How does an antibody grip a surface where greasy side chains lie among charges of both signs? Our target, a transporter-associated domain-containing protein from Verrucomicrobiota, is acidic overall, yet its strands expose leucine, isoleucine and valine close to lysine and arginine. Covering the former risks stripping water from the latter. Every structure and binding effect described here is computed, and none is measured.

Target sequence: MDNIMAELVGDIHDEFDEEEETDFLRINQEEFVVEGGLSLNELSDHEPAIDLESGEVSTIGGYIVQQLGHLPDPGEKIEVEGFEAIVTSTDGRRIEQLRFVKLPEEVQEDHEVEAS

Starting antibody Fv, our first lead: VH: EVQLQQSGPELVQPGASVKISCKTSGYLFRFVEMHWVKQSHGKSLEWIGGIKNKKGETSYKQSFKDKATLTVDKSSSTAYMELNSLTSEDSAVYYCATPFFLYWGQGTLVTVSA VL: DILLTQSPAILSVSPGERVSFSCRASQSVKLNLHWFQQRINGSPRLLIEYIDHRASGIPSRFSGSGSGTDFTLTINSVESEDIADYYCQQLRSDPPTFGSGTKLEIK

A model of the two together, with the target as the first chain:
């Protein structure tokens, strides 16, 4: 018995599954995971709060390596436009996966000493 | 929002099999890898294995390769773990969890009575 | 498999005290060390990932530190809701492994 929902998306959905599963996956309202090969433009399409520009790199993984100045180990992190980007996987040559966590918005955070 | 709902407790006899379900909601099931964890006596946490929900690819801790079988049913957004040839050492709470172990099911108590 | 050794098995402290939990790995896990809380009758809850990154929604009184093989979870002012078991976990090498846990009791 075929899944009724799955039939509506046949071949088209299967072709997009790998891109959605490997390229951008939102975990909750504050967190998402991206493949390091996701383009900066596609990242901005998924999360408009992030609008990165670089004439030298086209992917988020490349951008993070450029900002860090080295290939990071999993667990290294850097702040990117209101998010903390955490490296979660590498293949020894490039970042394979990153997890972005939205930092607290700052209505009250002009000074960090007042965190809850 | 994201919820993992596990099947209820099981009381079974030695030698039987049991199949535990883990249904997800608030999340696109097929884009999630599901992990399974055993907790004996309320103290120890032990990773059993994982399954990539989209393609059904599995990995197991070596000690569980002959004990546990992980499957998924995409049409119902449900992951399953079957435990076979049960002994009293299999009595435990079993959890399912999402990637990064960020979300966990409520646990399923399995009791194997003599 | 990477063995994670937690000590002590039980910590008993008064409300408002600072408490620290120890986790030692049998080999380097680099940054891939994470902490979980489990209250009685509850599921494990991610507290800290990658040594010192608090998960979303975790109070600032929880912090983590350490490197390589020696790691510490700290609660800087214990509250009654912190009564729970605490586990470390490594994801550096397959299979994932957990420590044996430390139980926090409030006097």
């Amino acid at each position: 018995m075929d899944n009724i929902m799955a039939e509506l998306v046949g071949d088209i959905h299967d072709e997009f599954d790998e891109e959605e599963e490997t390229d951008f996956l939102r975990i909750n309202q504050e967190e998402f995971v991206v493949e390091g090969g996701l383009s900066l433009n596609e990242l901005s399409d998924h999360e408009p709060a992030i609008d990165l520009e670089s004439g030298e790199v086209s992917t988020i993984g490349g951008y993070i390596v450029q900002q860090l100045g080295h290939l990071p180990d999993p667990g290294e992190k850097i702040e990117v436009e209101g998010f903390e980007a955490i490296v979660t996987s590498t293949d020894g040559r490039r970042i394979e996966q990153l997890r972005f966590v939205k930092l607290p918005e700052e209505v009250q955070e002009d000074h960090e000493v007042e965190a809850s | 929002e994201v919820q993992l709902q596990q099947s209820g407790p099981e009381l079974v006899q030695p030698g039987a099999s049991v199949k535990i379900s883990c249904k997800t909601s608030g999340y696109l099931f097929r884009f999630v890898e599901m992990h399974w964890v055993k907790q004996s006596h309320g103290k120890s946490l032990e990773w059993i294995g994982g399954i990539k929900n989209k393609k059904g690819e599995t990995s197991y801790k070596q000690s569980f390769k002959d004990k546990a079988t992980l499957t998924v049913d995409k049409s119902s957004s449900t992951a399953y773990m079957e435990l076979n040839s049960l002994t009293s050492e299999d009595s435990a709470v079993y959890y399912c969890a999402t990637p990064f172990f960020l979300y966990w099911g409520q646990g399923t108590l399995v009791t194997v009575s003599a | 498999d990477i063995l994670l050794t937690q000590s002590p098995a039980i910590l008993s402290v008064s409300p408002g005290e600072r408490v620290s939990f120890s986790c030692r790995a049998s080999q380097s896990v680099k940054l891939n060390l994470h902490w979980f809380q489990q209250r009685i009758n509850g599921s494990p809850r991610l507290l800290i990932e990658y040594i010192d990154h608090r998960a979303s929604g975790i109070p600032s009184r929880f912090s983590g530190s350490g490197s390589g093989t020696d790691f510490t979870l700290t609660i800087n002012s214990v509250e009654s809701e912190d009564i729970a078991d605490y586990y470390c976990q490594q994801l550096r090498s397959d299979p994932p492994t957990f420590g044996s846990g430390t139980k926090l009791e409030i006097k």

Numbering runs sequentially along each chain. Antibody residues carry VH or VL, and all others belong to the target.

What happens if we combine VH Y27→Q, VH F31→L and VL L31→M?

Prediction: The mutant is about as likely to bind as the current lead, by the model. The pose shifts, and VH Q27 loses the tyrosine's contact with target I27. VH L31 touches both L25 and I27, perhaps compensating, while VL M31 still lies against G75 and E76. The starting design stays.

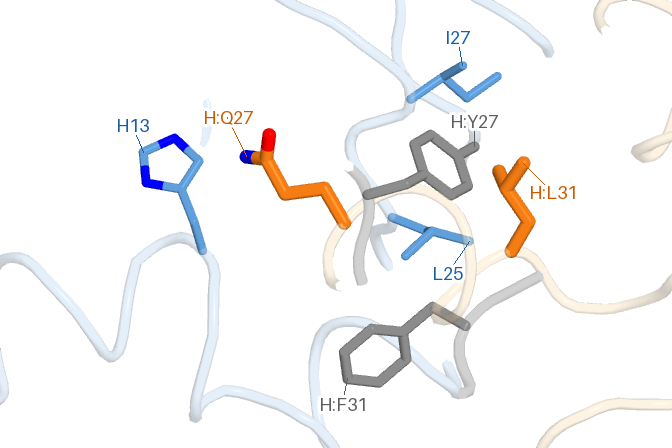
VH F31→L and VH Y27→Q near target L25 and I27, with the old binder laid onto the new pose, old side chains gray, new ones orange and target residues blue. Dashes in these pictures mark polar contacts in a single prediction; some don't hold up in repeat predictions, and the text doesn't count them.

How does the antibody respond to VH L102→M with VL Y50→R?

Prediction: The pair is predicted to impair binding severely. No reliable pose emerges, so the new contacts are unknown. VH L102 only grazes the target, whereas VL Y50 covers P74, G75 and I86. Trading that ring for a charge is a plausible, unproven cause. Neither substitution is kept.

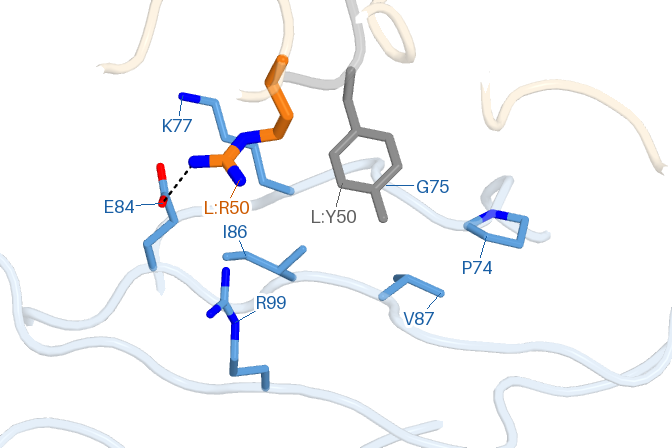
VL Y50→R with target P74, G75 and I86.

Now consider two glutamates, VH F100→E and VL N32→E. What follows?

Prediction: This mutant outperforms the current lead in silico. In CDR-H3, the phenylalanine rests on target V33, T88 and R99. The glutamate gives up V33, keeps T88 and forms a salt bridge with R99, suggesting that this spot rewards charge pairing. VL E32 also settles against P74, which the asparagine hardly reaches. Credit cannot be divided, and both carry forward.

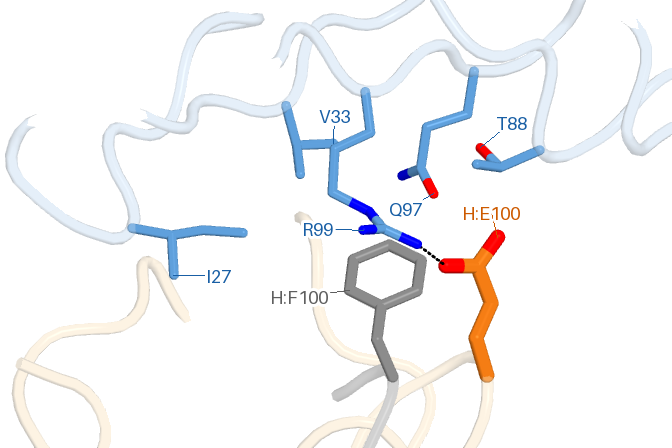
VH F100→E with target V33, T88 and R99.

What about VH L28→K, VL E32→Y and VL H53→T together?

Prediction: By the model, the mutant is far less likely to bind. The original residues lie against target L25, P74 and I86, respectively. Three nonpolar contacts are thus at stake, but without a trustworthy pose we cannot tell which matters. The current lead stands.

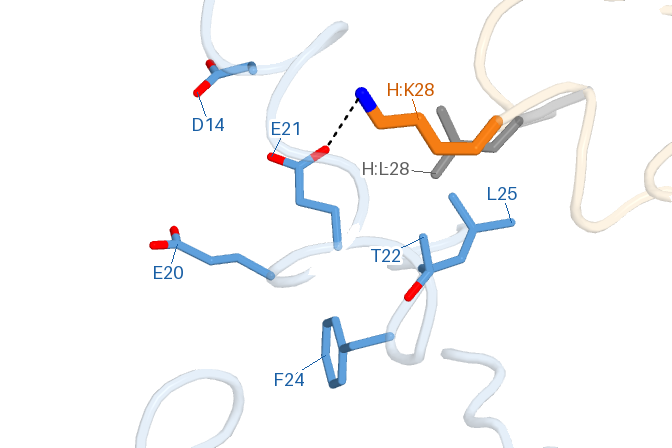
VH L28→K near target T22, F24 and L25.

Where do three amides, VH F31→N, VL K30→Q and VL H53→Q, take us?

Prediction: They are predicted to diminish binding. In the current lead, VH F31 spreads over target T22 through L25 and E35; asparagine merely brushes E35. VL Q30 loses the salt bridge to D73, and VL Q53 leaves I86 to hydrogen-bond with K77. The shifted pose adds a hydrogen bond from VH E100 to T88 but breaks the VL D52 bridge to K77. The losses apparently dominate, and we keep the lead.

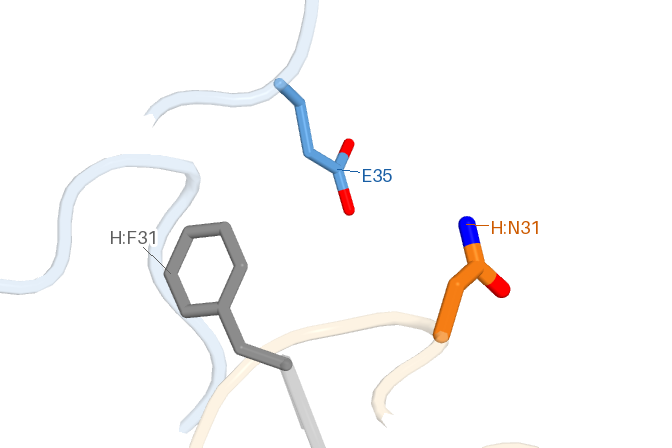
VH F31→N near target E35, with the old binder laid onto the new pose.

What comes of the larger side chains in VL L31→F and VL S56→M?

Prediction: The mutant underperforms in silico and is dropped. VL F31 adds target D73 to the leucine's G75 and E76, while VL M56 presses against E30 and E31. Contact grows, but with acidic residues, and covering carboxylates without pairing them may cost more than it returns.

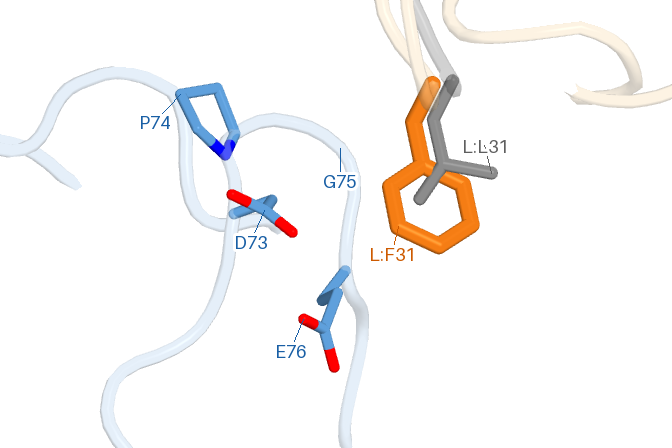
VL L31→F with target D73, G75 and E76.

What does VL H53→R do alone?

Prediction: Arginine is predicted to improve binding. Here in CDR-L2, histidine rests on target I86. Arginine keeps that contact, reaches V101 and forms a salt bridge with E84. Its hydrocarbon stem and charged tip seem to suit this mixed patch, despite the like charge of R99 nearby. This mutant becomes the current lead.

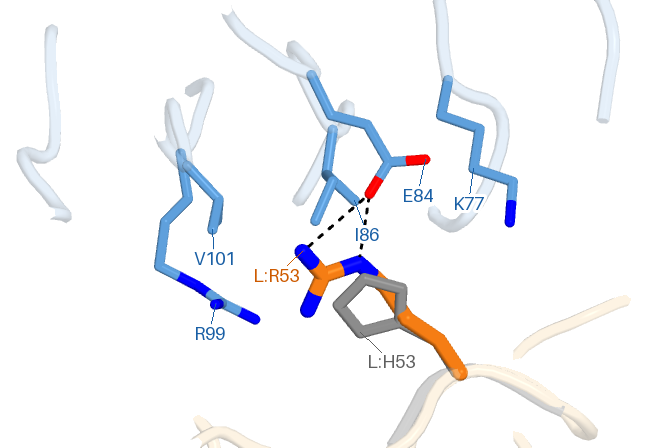
VL H53→R among target E84, I86, R99 and V101.

Suppose we make VH F31→M and VL E49→W. What then?

Prediction: The mutant underperforms badly in silico. VL E49, a framework residue, forms a salt bridge with target R99; tryptophan only leans on R99 and I86. The pose moves, pulling VH L102 off R99 and bringing VL R53 near the positive K77. VH M31 broadens its contacts and VH K54 gains bridges to D23 and E35, yet these apparently cannot offset the disruption around R99. The lead holds.

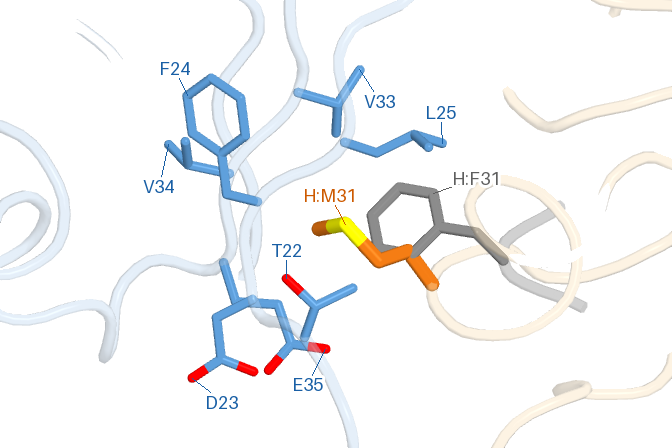
VH F31→M along target T22 to L25 and V33 to E35.

How do VH R30→N, VL E49→D and VL D52→E fare?

Prediction: The model rates this mutant less likely to bind, so it is set aside. VH position 30 has no lasting contact either way, VL D49 still bridges to target R99, and VL position 52 still skims K77. The pose shifts and VH L102 leaves R99, but the contacts otherwise explain little.

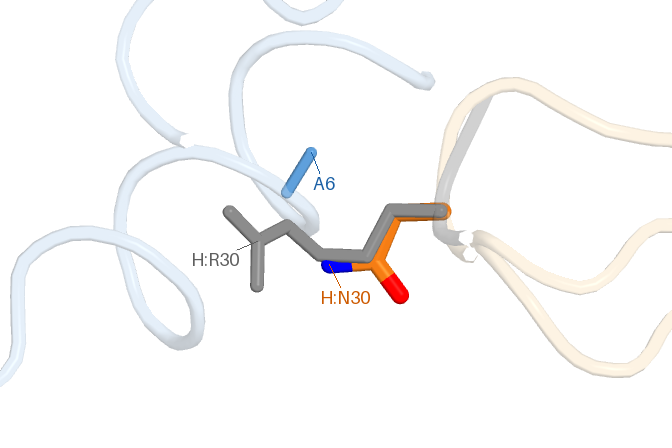
VH R30→N near target A6, with the old binder laid onto the new pose.

What is the effect of VH Y103→W, VL K30→E and VL R53→Y?

Prediction: Binding is predicted to diminish sharply. VH W103 touches target I27 as the tyrosine does. However, VL E30 turns a salt bridge with D73 into a meeting of like charges, and VL Y53 lies on K77, E84 and I86 without the ionic bond to E84. Those two lost pairings are the likely cause. Nothing carries forward.

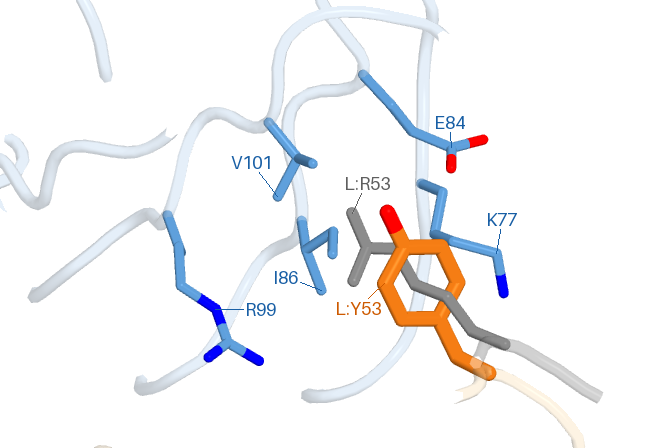
VL R53→Y with target K77, E84 and I86.

And if we introduce VH E33→D, VH N53→R and VL P96→L?

Prediction: Together they are predicted to boost binding. None of the old residues holds a steady target contact, and among the new ones only VH R53 comes close, grazing E19, E20 and T22. Attraction to that acidic stretch may help, as may a shifted pose that sets VH Y27 on I27, but the contacts leave the cause uncertain. All three join the current lead.

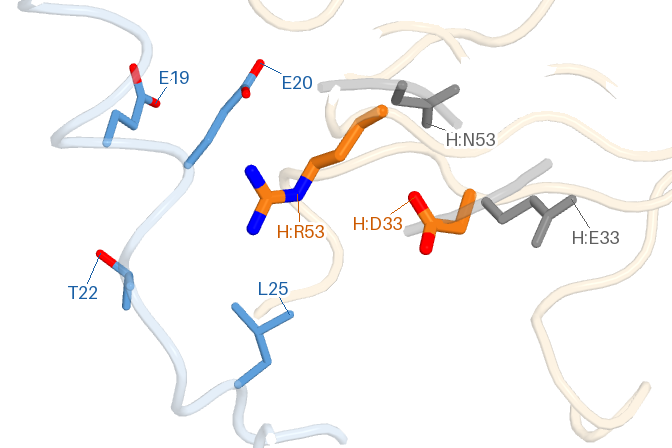
VH N53→R and VH E33→D near target E19, E20 and T22.

What do we get from VH L102→Y with VL R53→M?

Prediction: This combination is predicted to impair binding and is not kept. VH Y102 stays on target R99, while VL M53 touches K77 and I86 but cannot pair with E84. As the pose shifts, the bridges from VH E100 to R99 and VL D52 to K77 disappear, along with the hydrogen bond from VH Y103 to N28. That polar loss probably explains the decline.

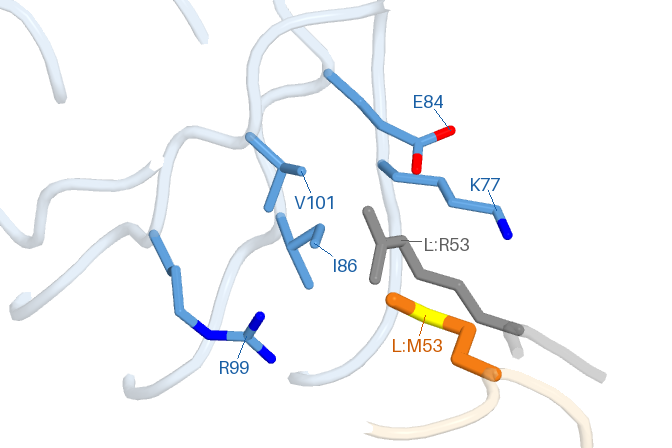
VL R53→M with target K77, E84 and I86.

How does VH E100→P behave by itself?

Prediction: Proline makes the antibody less likely to bind, by the model. The contact with target T88 and the bridge to R99 vanish, and in the altered pose VH Y27 leaves I27 and VH Y103 loses its bond to N28. This supports a role for the carboxylate, although proline may also distort the loop. Glutamate stays.

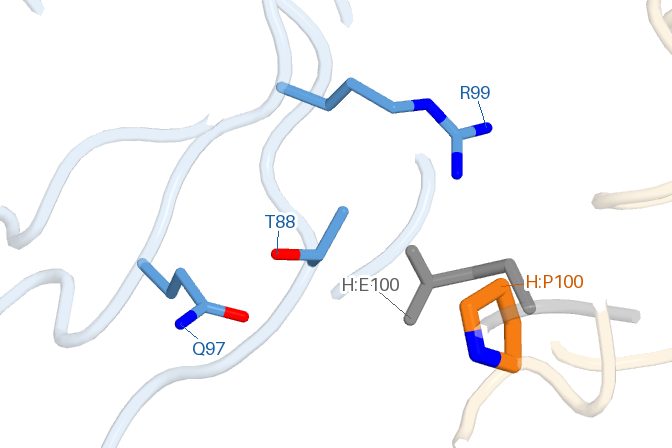
VH E100→P with target T88 and R99.

What results from pairing VL L31→F with VL E32→M?

Prediction: In silico, the pair underperforms the current lead, which we retain. VL F31 again extends to target D73, and VL M32 sits on P74 just as glutamate does. Both mutants with this phenylalanine lose ground, hinting at a poor match with the acidic loop, though neither isolates it.

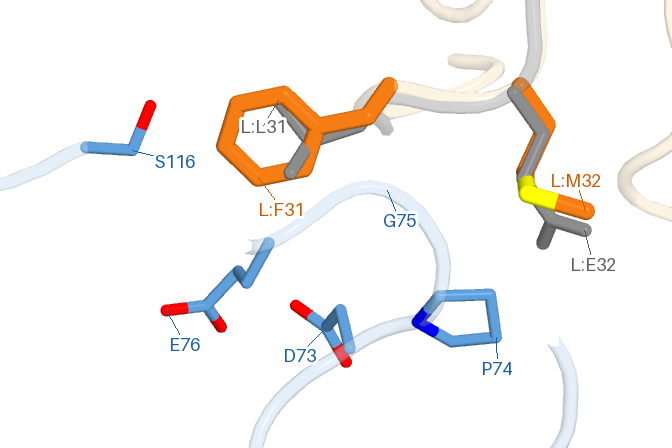
VL L31→F and VL E32→M along target D73 to E76.

What does VL R53→V tell us?

Prediction: Valine is predicted to diminish binding. It touches only target K77, losing both I86 and the E84 bridge, and VH Y27 slips off I27. Valine seems too short and lacks the charge for this patch, so arginine stays.

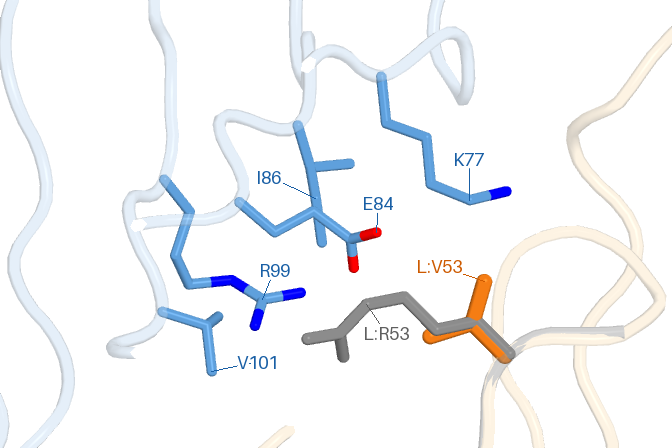
VL R53→V with target K77, E84 and I86.

The best design therefore carries VH E33→D, VH N53→R, VH F100→E, VL N32→E, VL H53→R and VL P96→L. It far outperforms the start in silico, with a confidently modelled interface.

Final sequence: VH: EVQLQQSGPELVQPGASVKISCKTSGYLFRFVDMHWVKQSHGKSLEWIGGIKRKKGETSYKQSFKDKATLTVDKSSSTAYMELNSLTSEDSAVYYCATPEFLYWGQGTLVTVSA VL: DILLTQSPAILSVSPGERVSFSCRASQSVKLELHWFQQRINGSPRLLIEYIDRRASGIPSRFSGSGSGTDFTLTINSVESEDIADYYCQQLRSDPLTFGSGTKLEIK

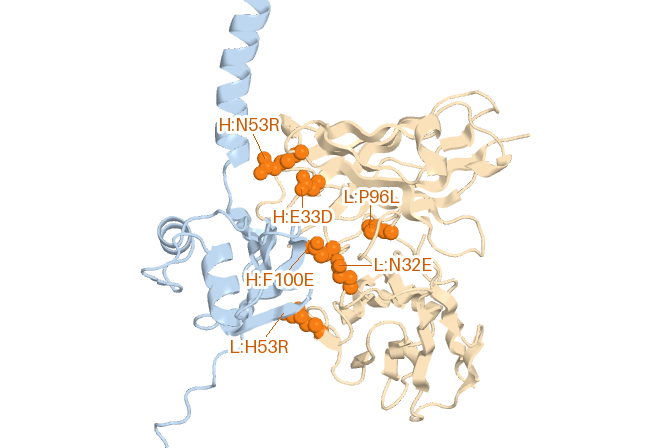
The whole final complex, with the target pale blue, the binder pale orange and side chains that differ from the start as orange spheres.

So what does this target want? The predictions favor a partner for each central charge: glutamates at VH 100 and VL 49 for target R99, arginine at VL 53 for E84 and neighboring I86, lysine at VL 30 for D73, and aspartate at VL 52 for K77. Single substitutions support VL R53 and VH E100; the rest relies on grouped changes and modelled contacts.

Around these pairs, the predictions favor aromatic or aliphatic packing: VL Y50 on P74, G75 and I86, VH L28 and VH F31 on L25, and VH Y27 on I27, with VH Y103 hydrogen-bonding to N28. They argue against facing D73 with an acid, adding nonpolar bulk over carboxylates, or trading a salt bridge for contact area.